The target is the Filamentation induced by cAMP protein Fic-like C-terminal domain-containing protein.

Target sequence: MIDEVTAVEGAPDVTDQVGTKQGLSKEQVDLLQTCVEEAPITRLMNVAGRSNRTKFRAAVLNPLLDSGLIEMTQPDSPRSPTQKYRLTALGKQILAKNKG

Starting antibody Fv, with each chain numbered sequentially: VH: QVQLQQPGAELVKPGASVKLSCKASGYYAQYLHLHWVKQRPGHGLEWIGEIDIHDGKTNYNEKIQKKATLTADKSSSTAFMQLSSLTSEDSAVYYCARAVNKSVFLVWGAGTTVTVSS VL: DILLTQSPAILSVSPGERVSFSCRASQSVGENLHWYQQRTNGSPRLLIKYIDELESGIPSRFSGSGSGTDFTLSINSVESEDIANYYCQQGKNGLITFGSGTKLEIK

Co-folded model of the target and the binder:
Amino acid sequence: MIDEVTAVEGAPDVTDQVGTKQGLSKEQVDLLQTCVEEAPITRLMNVAGRSNRTKFRAAVLNPLLDSGLIEMTQPDSPRSPTQKYRLTALGKQILAKNKG
Amino acid sequence: QVQLQQPGAELVKPGASVKLSCKASGYYAQYLHLHWVKQRPGHGLEWIGEIDIHDGKTNYNEKIQKKATLTADKSSSTAFMQLSSLTSEDSAVYYCARAVNKSVFLVWGAGTTVTVSS
Amino acid sequence: DILLTQSPAILSVSPGERVSFSCRASQSVGENLHWYQQRTNGSPRLLIKYIDELESGIPSRFSGSGSGTDFTLSINSVESEDIANYYCQQGKNGLITFGSGTKLEIK
């Protein structure tokens, strides 16, 4: 992870926000990979092994959204039962560097 | 944390143009979407438009007079807003802000105060 | 074009009081409604996103509620550092509108 995002002063923390130095956790990499195609929250929860939707949103999903790595397909209705999540352009770049 | 750097002030004459900058600091800053927001003294916030630094695509507020042209330099992760044909009504603070999810402004620059005077 | 109207324009309260800020949209914005604080000479700061989601680092005395066209920001016990202007913002369909603002003053 860090080897693919190397050699720059103050390398960003991609888990909190773009602009600080930290790698992605295994859980975050798995979630980003799942978002290569649009994925509903239930699939993301299954990948993370989480069953509590409210806690999953607060502790796992929202940090990824706030980092700008994933985005909602229906941003006007965050809790829509048809909501899905996909990689942003930033998310694709970060994931590619973590997989290489 | 991403930071947005803006110059503090610009003094310009009526009829002239000014080019304001917003430099995004941090890794991957060239992939950010930046928005520009105007605030006249004693007034609220007015959205001007947005630019994707990476591909240069823009989206402008169609409900206000076109004063602004947005551009970007992705190698320096810097967005620019050129304001043209300035009048006293263009005297304002101009903020840049980073959006996530297209419309949530997580990070704001300190703003550039533009003063249009003879 | 979605207009956001905030009322009242000025709220004056004593320290420790509960205060509520109203934001009304001219048409439904779904849940795409956010709140910002702007202190004198400061930049806006995100407080709450998507009606009721408190942003990381924001004190728990702040909360949001509402739906459709009527939204409320609340501070359950006002502190002196809360003196500021407060703005709601909508982003439906990628088009951004800010509310007219409410100034909070401490008596």
């Amino acid at each position: 992870m860090i080897d693919e995002v190397t050699a720059v002063e103050g390398a960003p923390d991609v888990t909190d926000q773009v602009g600080t130095k930290q790698g992605l956790s295994k859980e975050q990499v798995d979630l980003l990979q799942t978002c290569v195609e649009e994925a509903p929250i239930t699939r993301l929860m299954n990948v993370a092994g989480r069953s509590n939707r409210t806690k999953f949103r607060a502790a796992v999903l929202n940090p990824l959204l706030d980092s700008g790595l994933i985005e909602m397909t229906q941003p006007d209705s965050p809790r829509s039962p048809t909501q899905k999540y996909r990689l942003t352009a930033l998310g694709k770049q970060i994931l590619a560097k973590n997989k290489g | 944390q991403v930071q947005l750097q803006q110059p503090g002030a610009e003094l310009v004459k009526p009829g002239a143009s000014v080019k304001l900058s917003c430099k995004a600091s941090g890794y991957y800053a060239q992939y950010l979407h930046l928005h520009w927001v105007k605030q006249r003294p004693g007034h609220g916030l007015e959205w001007i438009g947005e630019i994707d630094i990476h591909d240069g695509k823009t989206n402008y507020n169609e409900k206000i007079q076109k004063k602004a042209t947005l551009t970007a330099d992705k190698s320096s992760s810097t967005a620019f807003m050129q304001l043209s044909s300035l009048t006293s009504e263009d005297s304002a603070v101009y903020y840049c802000a980073r959006a996530v999810n297209k419309s949530v402004f997580l990070v704001w620059g300190a703003g550039t105060t533009v003063t249009v005077s003879s | 074009d979605i207009l956001l109207t905030q009322s009242p324009a000025i709220l004056s309260v004593s320290p420790g009081e509960r205060v509520s800020f109203s934001c009304r949209a001219s048409q439904s914005v779904g849940e795409n409604l956010h709140w910002y604080q702007q202190r004198t000479n400061g930049s806006p700061r995100l407080l709450i996103k998507y009606i009721d989601e408190l942003e990381s680092g924001i004190p728990s005395r702040f909360s949001g509620s509402g739906s459709g066209t009527d939204f409320t920001l609340s501070i359950n016990s006002v502190e002196s550092e809360d003196i500021a202007n407060y703005y709601c913002q909508q982003g439906k369909n990628g088009l951004i509108t800010f509310g007219s603002g409410t100034k909070l003053e401490i008596k």

All structures and binding effects described here are computed predictions, not laboratory measurements.

What happens when heavy Y27W enlarges an aromatic side chain in CDR-H1? The mutation is predicted to be harmless, with no gain, and the parent sequence stays. Tyr27 only grazes target Val18 and Gly19, while tryptophan rests against target Ile94. Neighbouring heavy Tyr28 loses its contact with target Lys97, so the changes may cancel.

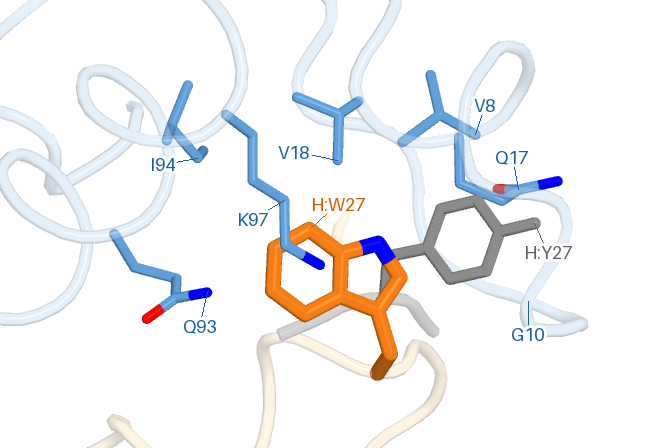
Heavy Y27W is shown with the old side chain in gray, the new one in orange, and target residues including Val18, Ile94 and Lys97 in blue. Only one of the repeated predictions is pictured each time, with dashes for its possible hydrogen bonds; the text goes by what most predictions agree on, which may be fewer bonds.

How does light Y50L, in CDR-L2, fare? This design is expected to be a weaker binder. Tyrosine lies against both Met72 and Pro78 of the target, but leucine keeps only Pro78. A broad ring probably covers this nonpolar patch better than a shorter, branched chain.

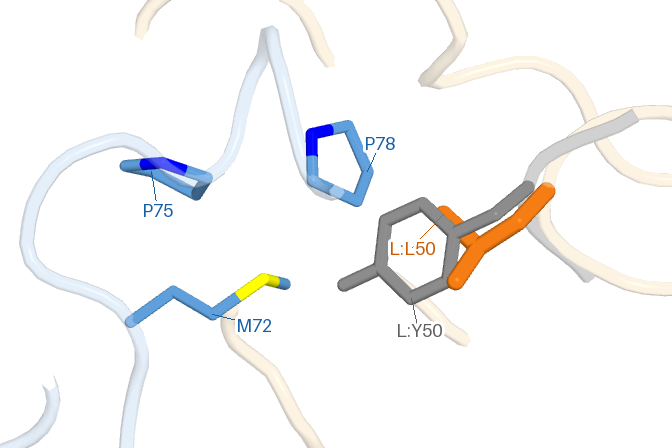
Light Y50L is shown with target Met72, Pro75 and Pro78.

What does heavy Y31E do in CDR-H1? The modelled interface deteriorates. Tyr31 packs against target Leu90 and Gln93 and hydrogen-bonds to Gln93. The glutamate design cannot be placed reliably, so its contacts are unknown, but a charged group is plausibly a poor substitute for a ring beside leucine.

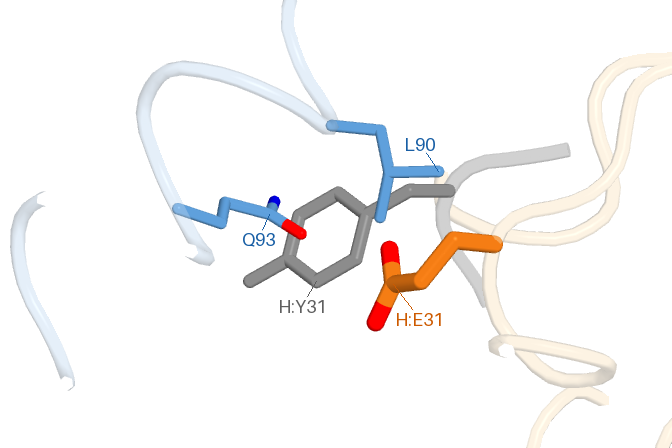
Heavy Y31E is shown with target Leu90 and Gln93.

What is the effect of light N93Y in CDR-L3? It is predicted to be harmful. Asn93 hardly reaches target Asp76, and with tyrosine the backbone at this position hydrogen-bonds to that residue. The binding pose also moves, which may cost more than the bond provides.

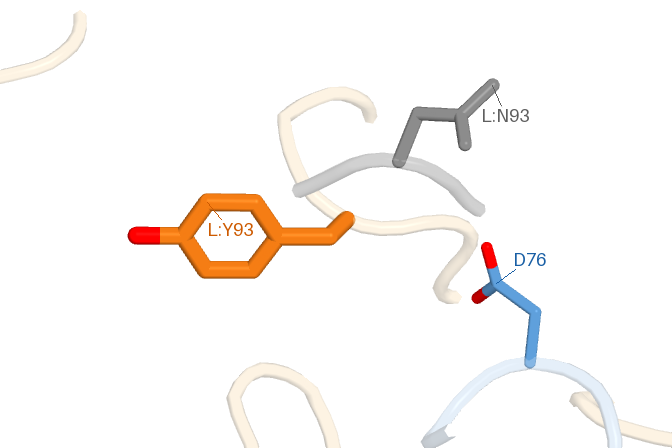
Light N93Y is shown with target Asp76.

What follows when heavy N101Q lengthens a CDR-H3 side chain by one carbon? The design is predicted to bind more tightly and becomes the parent sequence. Asparagine simply leans on target Met72, whereas glutamine hydrogen-bonds to the target backbone at Leu65, Ile70 and Met72 and packs against Glu71. The extra reach appears to bring the amide to its partners, outweighing a lost contact between light Lys92 and target Asp76.

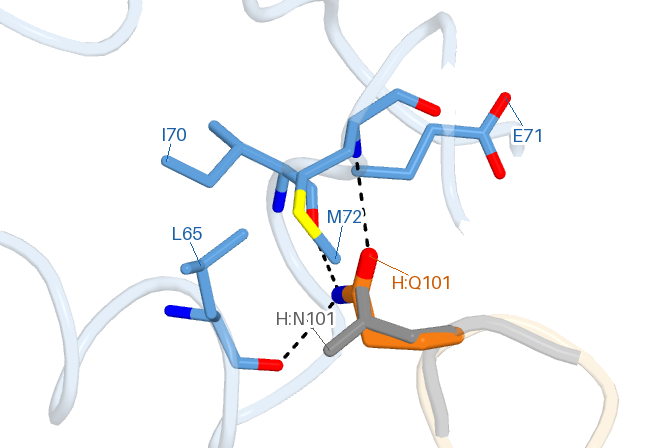
Heavy N101Q is shown with target Leu65, Ile70, Glu71 and Met72.

How does the new parent respond to heavy Q30F in CDR-H1? Predicted binding is about the same, and the mutation is not kept. Neither side chain holds a lasting contact with the target. Contacts appear elsewhere, including a hydrogen bond from heavy Arg98 to the backbone of target Asp66, but bring no net gain.

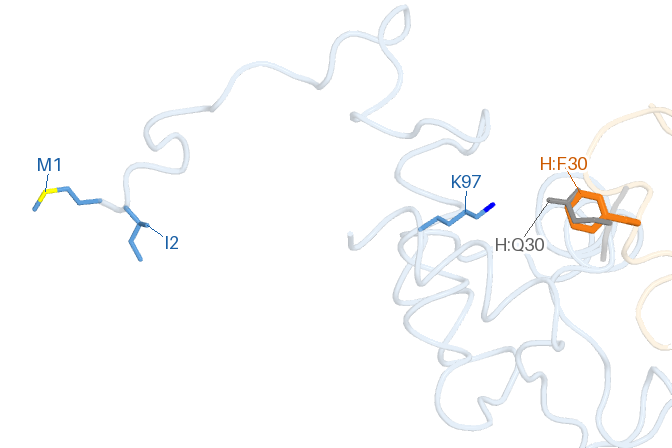
Heavy Q30F is shown with target Met1, Ile2 and Lys97.

What about a positive charge in CDR-H1, with heavy Y27R? The modelled interaction holds steady, and the parent is unchanged. Tyr27 touches target Ile94 in this parent, while arginine finds no stable partner, and light Lys92 regains target Asp76. Since tryptophan is also tolerated, position 27 seems to contribute little.

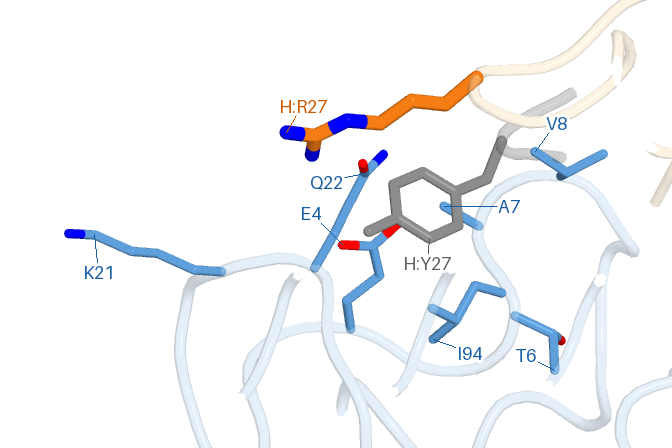
Heavy Y27R is shown with target residues including Glu4, Val8 and Ile94.

Where does light K92V, in CDR-L3, lead? The modelled interaction gets weaker. Lysine only brushes target Asp76, while valine packs against it, and light Glu31 gains a hydrogen bond to the backbone of target Arg79. These contacts do not explain the loss, though a short, purely nonpolar group may be a poor neighbour for a carboxylate.

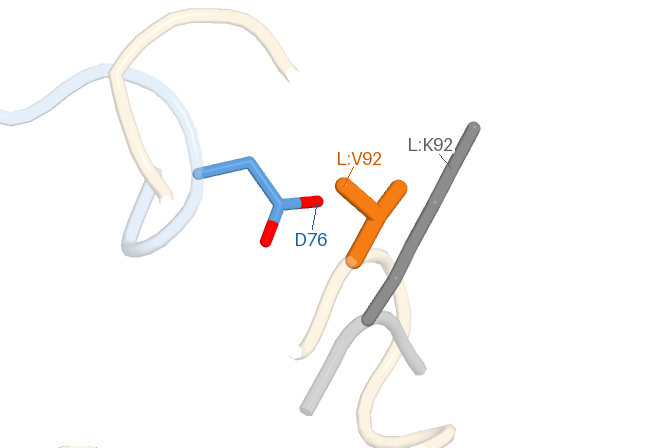
Light K92V is shown with target Asp76.

What does light E31P do in CDR-L1? This design is expected to be a much weaker binder. Glu31 makes a backbone-to-backbone hydrogen bond with target Asp76 and lies against Pro78. Proline keeps only the Pro78 contact, and the pose shifts. Its missing backbone NH and constrained geometry probably disrupt the pairing with this target loop. New links from light Glu53 to target Arg57 and from light Asn93 to target Asp76 do not compensate.

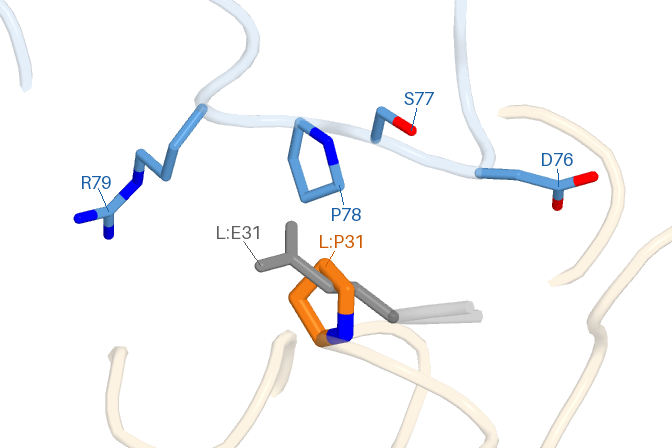
Light E31P is shown with target Asp76, Ser77, Pro78 and Arg79.

And light N32R, one position along? The mutation is predicted to be harmful. Asparagine touches and hydrogen-bonds to target Asp76, while arginine forms a salt bridge with it and packs against target Pro75. The charges match, but arginine may be too bulky for the site.

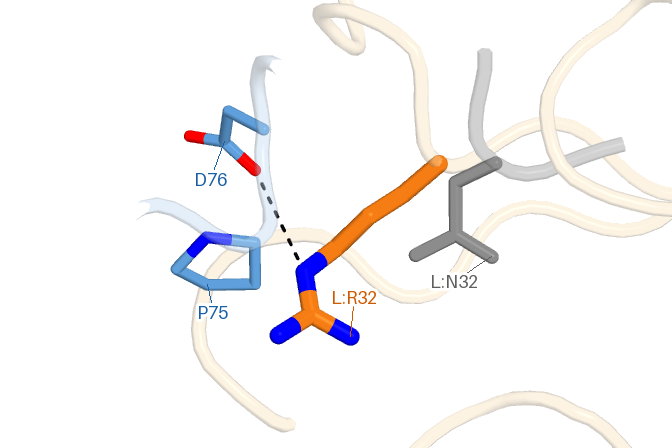
Light N32R is shown with target Pro75 and Asp76.

How does an aromatic ring fare in CDR-L3, with light K92Y? It is predicted to be harmless but is not adopted. Tyrosine packs against target Asp76, which lysine scarcely touches. Heavy Lys102 also gains a salt bridge with target Glu71, and the light Asn93 backbone bonds to Asp76, without a clear overall benefit.

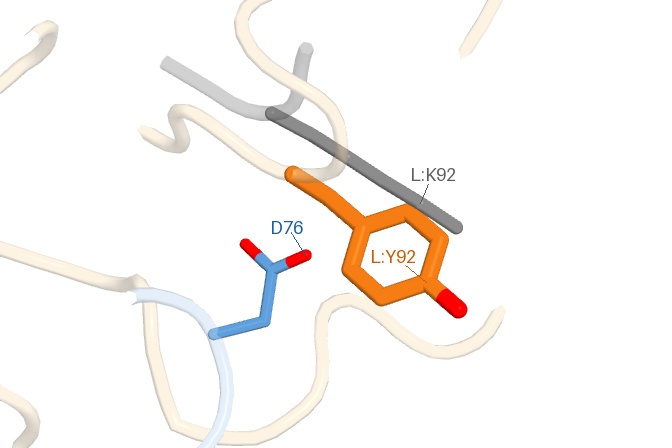
Light K92Y is shown with target Asp76.

What happens when heavy K102F removes a charge from CDR-H3? The design is predicted to bind more weakly. Lysine sits near the like-charged target Arg86, and phenylalanine instead packs against target Pro75. However, heavy Gln101 gives up its bonds to the target backbone at Leu65 and Ile70 and its contact with Glu71, gaining a bond to Asp66. That rearrangement may contribute, as may losing the option of pairing lysine with Glu71.

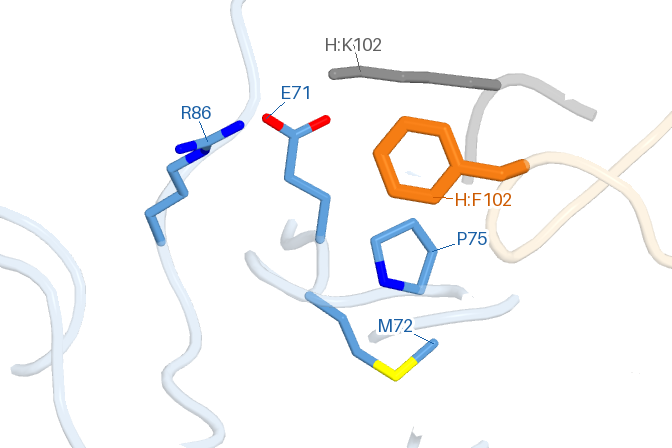
Heavy K102F is shown with target Glu71, Met72, Pro75 and Arg86.

What comes of exchanging one basic residue for another in light K92R? Predicted binding barely changes, so the parent stays. Arginine turns a glancing contact with target Asp76 into packing and a salt bridge. Lysine, arginine and tyrosine perform alike here and valine worse, suggesting that a long side chain with a polar tip is enough.

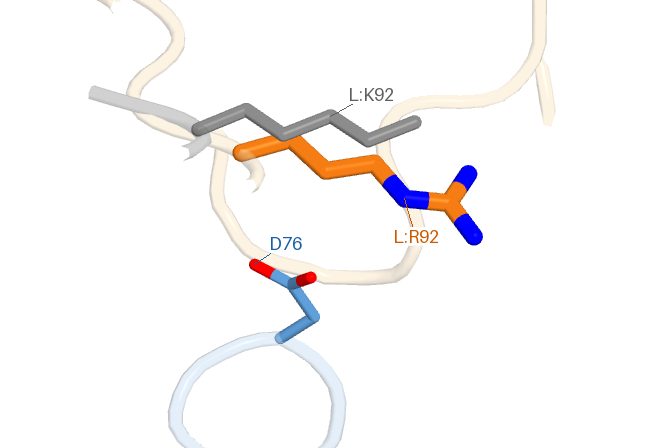
Light K92R is shown with target Asp76.

What is the result of heavy V100P in CDR-H3? The modelled interface improves, and this design becomes the parent sequence. Both residues pack against target Asp66, so the difference shows in their neighbours. Heavy Arg98 gains a hydrogen bond to the Asp66 backbone. Heavy Gln101 now bonds to target Asn62 and Asp66, leaving its bonds to Leu65 and Ile70 and its contact with Glu71. Proline may hold the loop in a shape that fits this target helix.

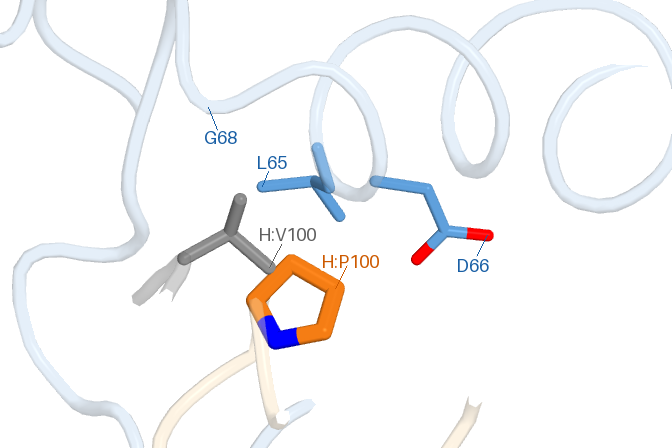
Heavy V100P is shown with target Leu65, Asp66 and Gly68.

What does the framework mutation light K49S do? The modelled interaction gets much weaker. Lysine only skims target Asn62 in this parent, and serine has no lasting contact. Heavy Gln101 loses its bond to Asn62, although the light chain gains contacts with target Met72 and Asp76. The direct contacts hardly explain so large a drop. Lys49 pairs with target Asp66 in the starting design, so its charge may still matter there.

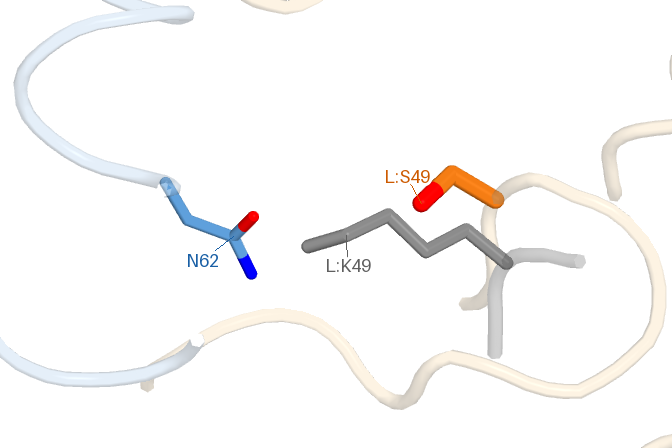
Light K49S is shown with target Asn62.

How does the design respond to heavy Q101A? It is predicted to bind far more weakly. Glutamine hydrogen-bonds to target Asn62 and Asp66 and rests on Leu65, while alanine keeps none of these contacts. Light-chain gains, including a salt bridge from Lys49 to target Asp66, fall short. Together with the asparagine result, this suggests that position 101 needs both reach and a polar tip.

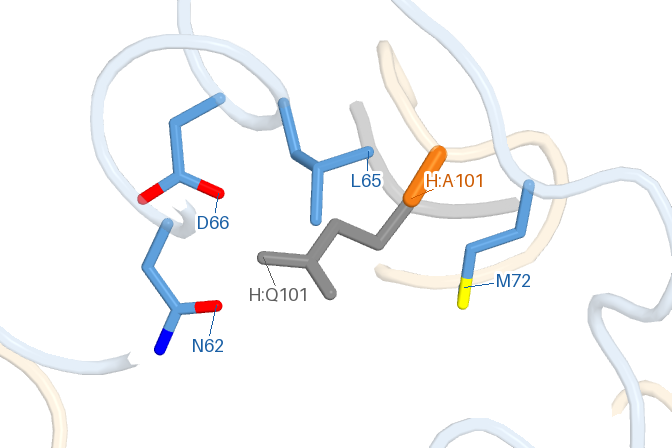
Heavy Q101A is shown with target Asn62, Leu65, Asp66 and Met72.

What happens with light N32S in CDR-L1? This design is expected to be a stronger binder and becomes the parent sequence. Serine gives up asparagine's hydrogen bond to target Asp76 and only grazes it. Meanwhile, light Glu31 gains contact with target Ser77, and light Tyr50 bonds to the backbone of target Pro75. A smaller residue probably lets the target loop settle closer, which also fits the loss with arginine.

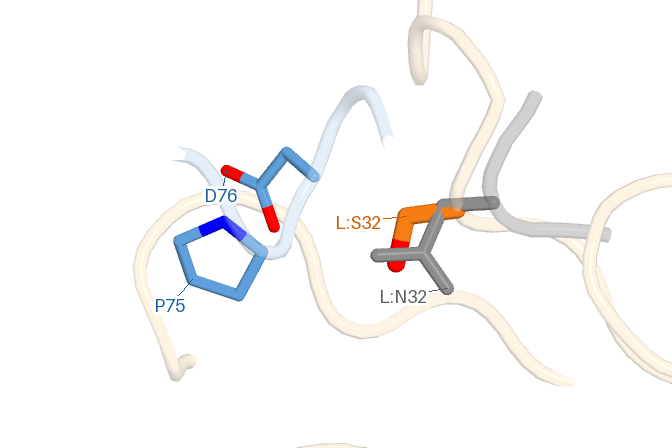
Light N32S is shown with target Pro75 and Asp76.

What is the effect of heavy P100L? The modelled interface deteriorates sharply. Leucine still packs against target Asp66, but heavy Arg98 loses its bond to that residue's backbone, and heavy Gln101 loses target Asn62 and Leu65. A Gln101 bond to the backbone of target Ile70 and new heavy-chain contacts with target Val18 do not make up for this. A larger, more flexible residue likely unsettles the loop shape that proline supports.

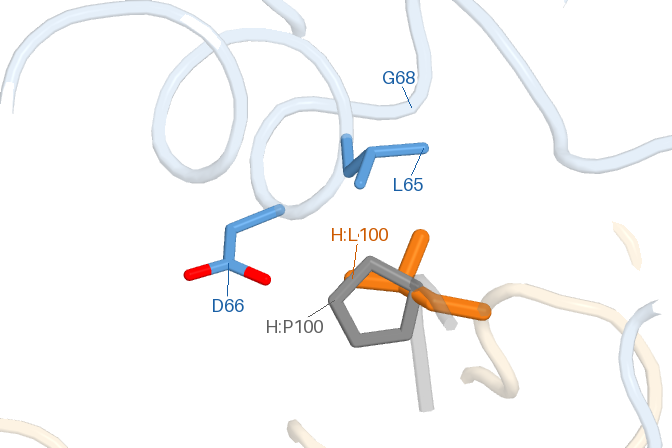
Heavy P100L is shown with target Leu65, Asp66 and Gly68.

The best design overall combines heavy V100P + N101Q with light N32S. It has a confidently modelled interface and is predicted to bind far more tightly than the starting antibody.

Its sequence is: VH: QVQLQQPGAELVKPGASVKLSCKASGYYAQYLHLHWVKQRPGHGLEWIGEIDIHDGKTNYNEKIQKKATLTADKSSSTAFMQLSSLTSEDSAVYYCARAPQKSVFLVWGAGTTVTVSS VL: DILLTQSPAILSVSPGERVSFSCRASQSVGESLHWYQQRTNGSPRLLIKYIDELESGIPSRFSGSGSGTDFTLSINSVESEDIANYYCQQGKNGLITFGSGTKLEIK

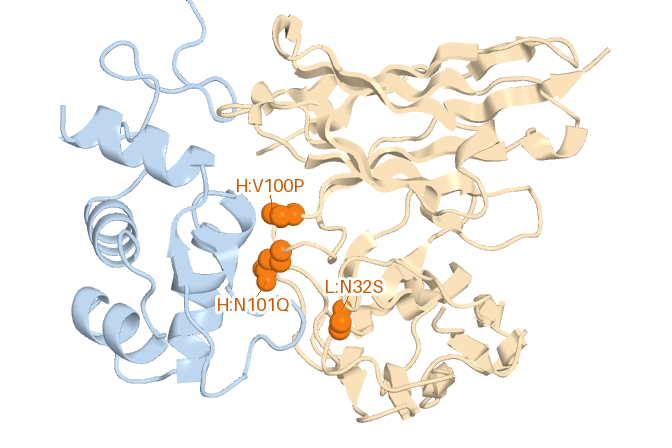
The whole final complex is shown with the target in pale blue, the binder in pale orange and the side chains that differ from the start as orange spheres.

At the target helix spanning Asn62 to Ser67, the predictions favor a firmly shaped CDR-H3, with proline at heavy 100 and the long amide of glutamine at heavy 101. Heavy Arg98 bonds to the target backbone there, and heavy Lys102 pairs with nearby target Glu71. Lysine is also preferred at light 49, despite its sparse contacts.

Along the target loop from Pro75 to Arg79, the predictions favor a backbone free to hydrogen-bond at light 31, a small serine at light 32 and a tyrosine at light 50. Light Glu31 and Asp52 pair with target Arg79, and light Glu53 with target Arg57. Against target Leu90, Gln93 and Ile94, heavy Tyr28 and Tyr31 supply aromatic packing, while heavy 27 and 30 tolerate the changes tried.

The predictions argue against leucine at heavy 100 or light 50, shorter side chains at heavy 101 or light 49, glutamate at heavy 31 and phenylalanine at heavy 102. Near target Asp76, they disfavor proline at light 31, valine at light 92 and added bulk at light 32 or 93, even when it brings a new salt bridge or hydrogen bond.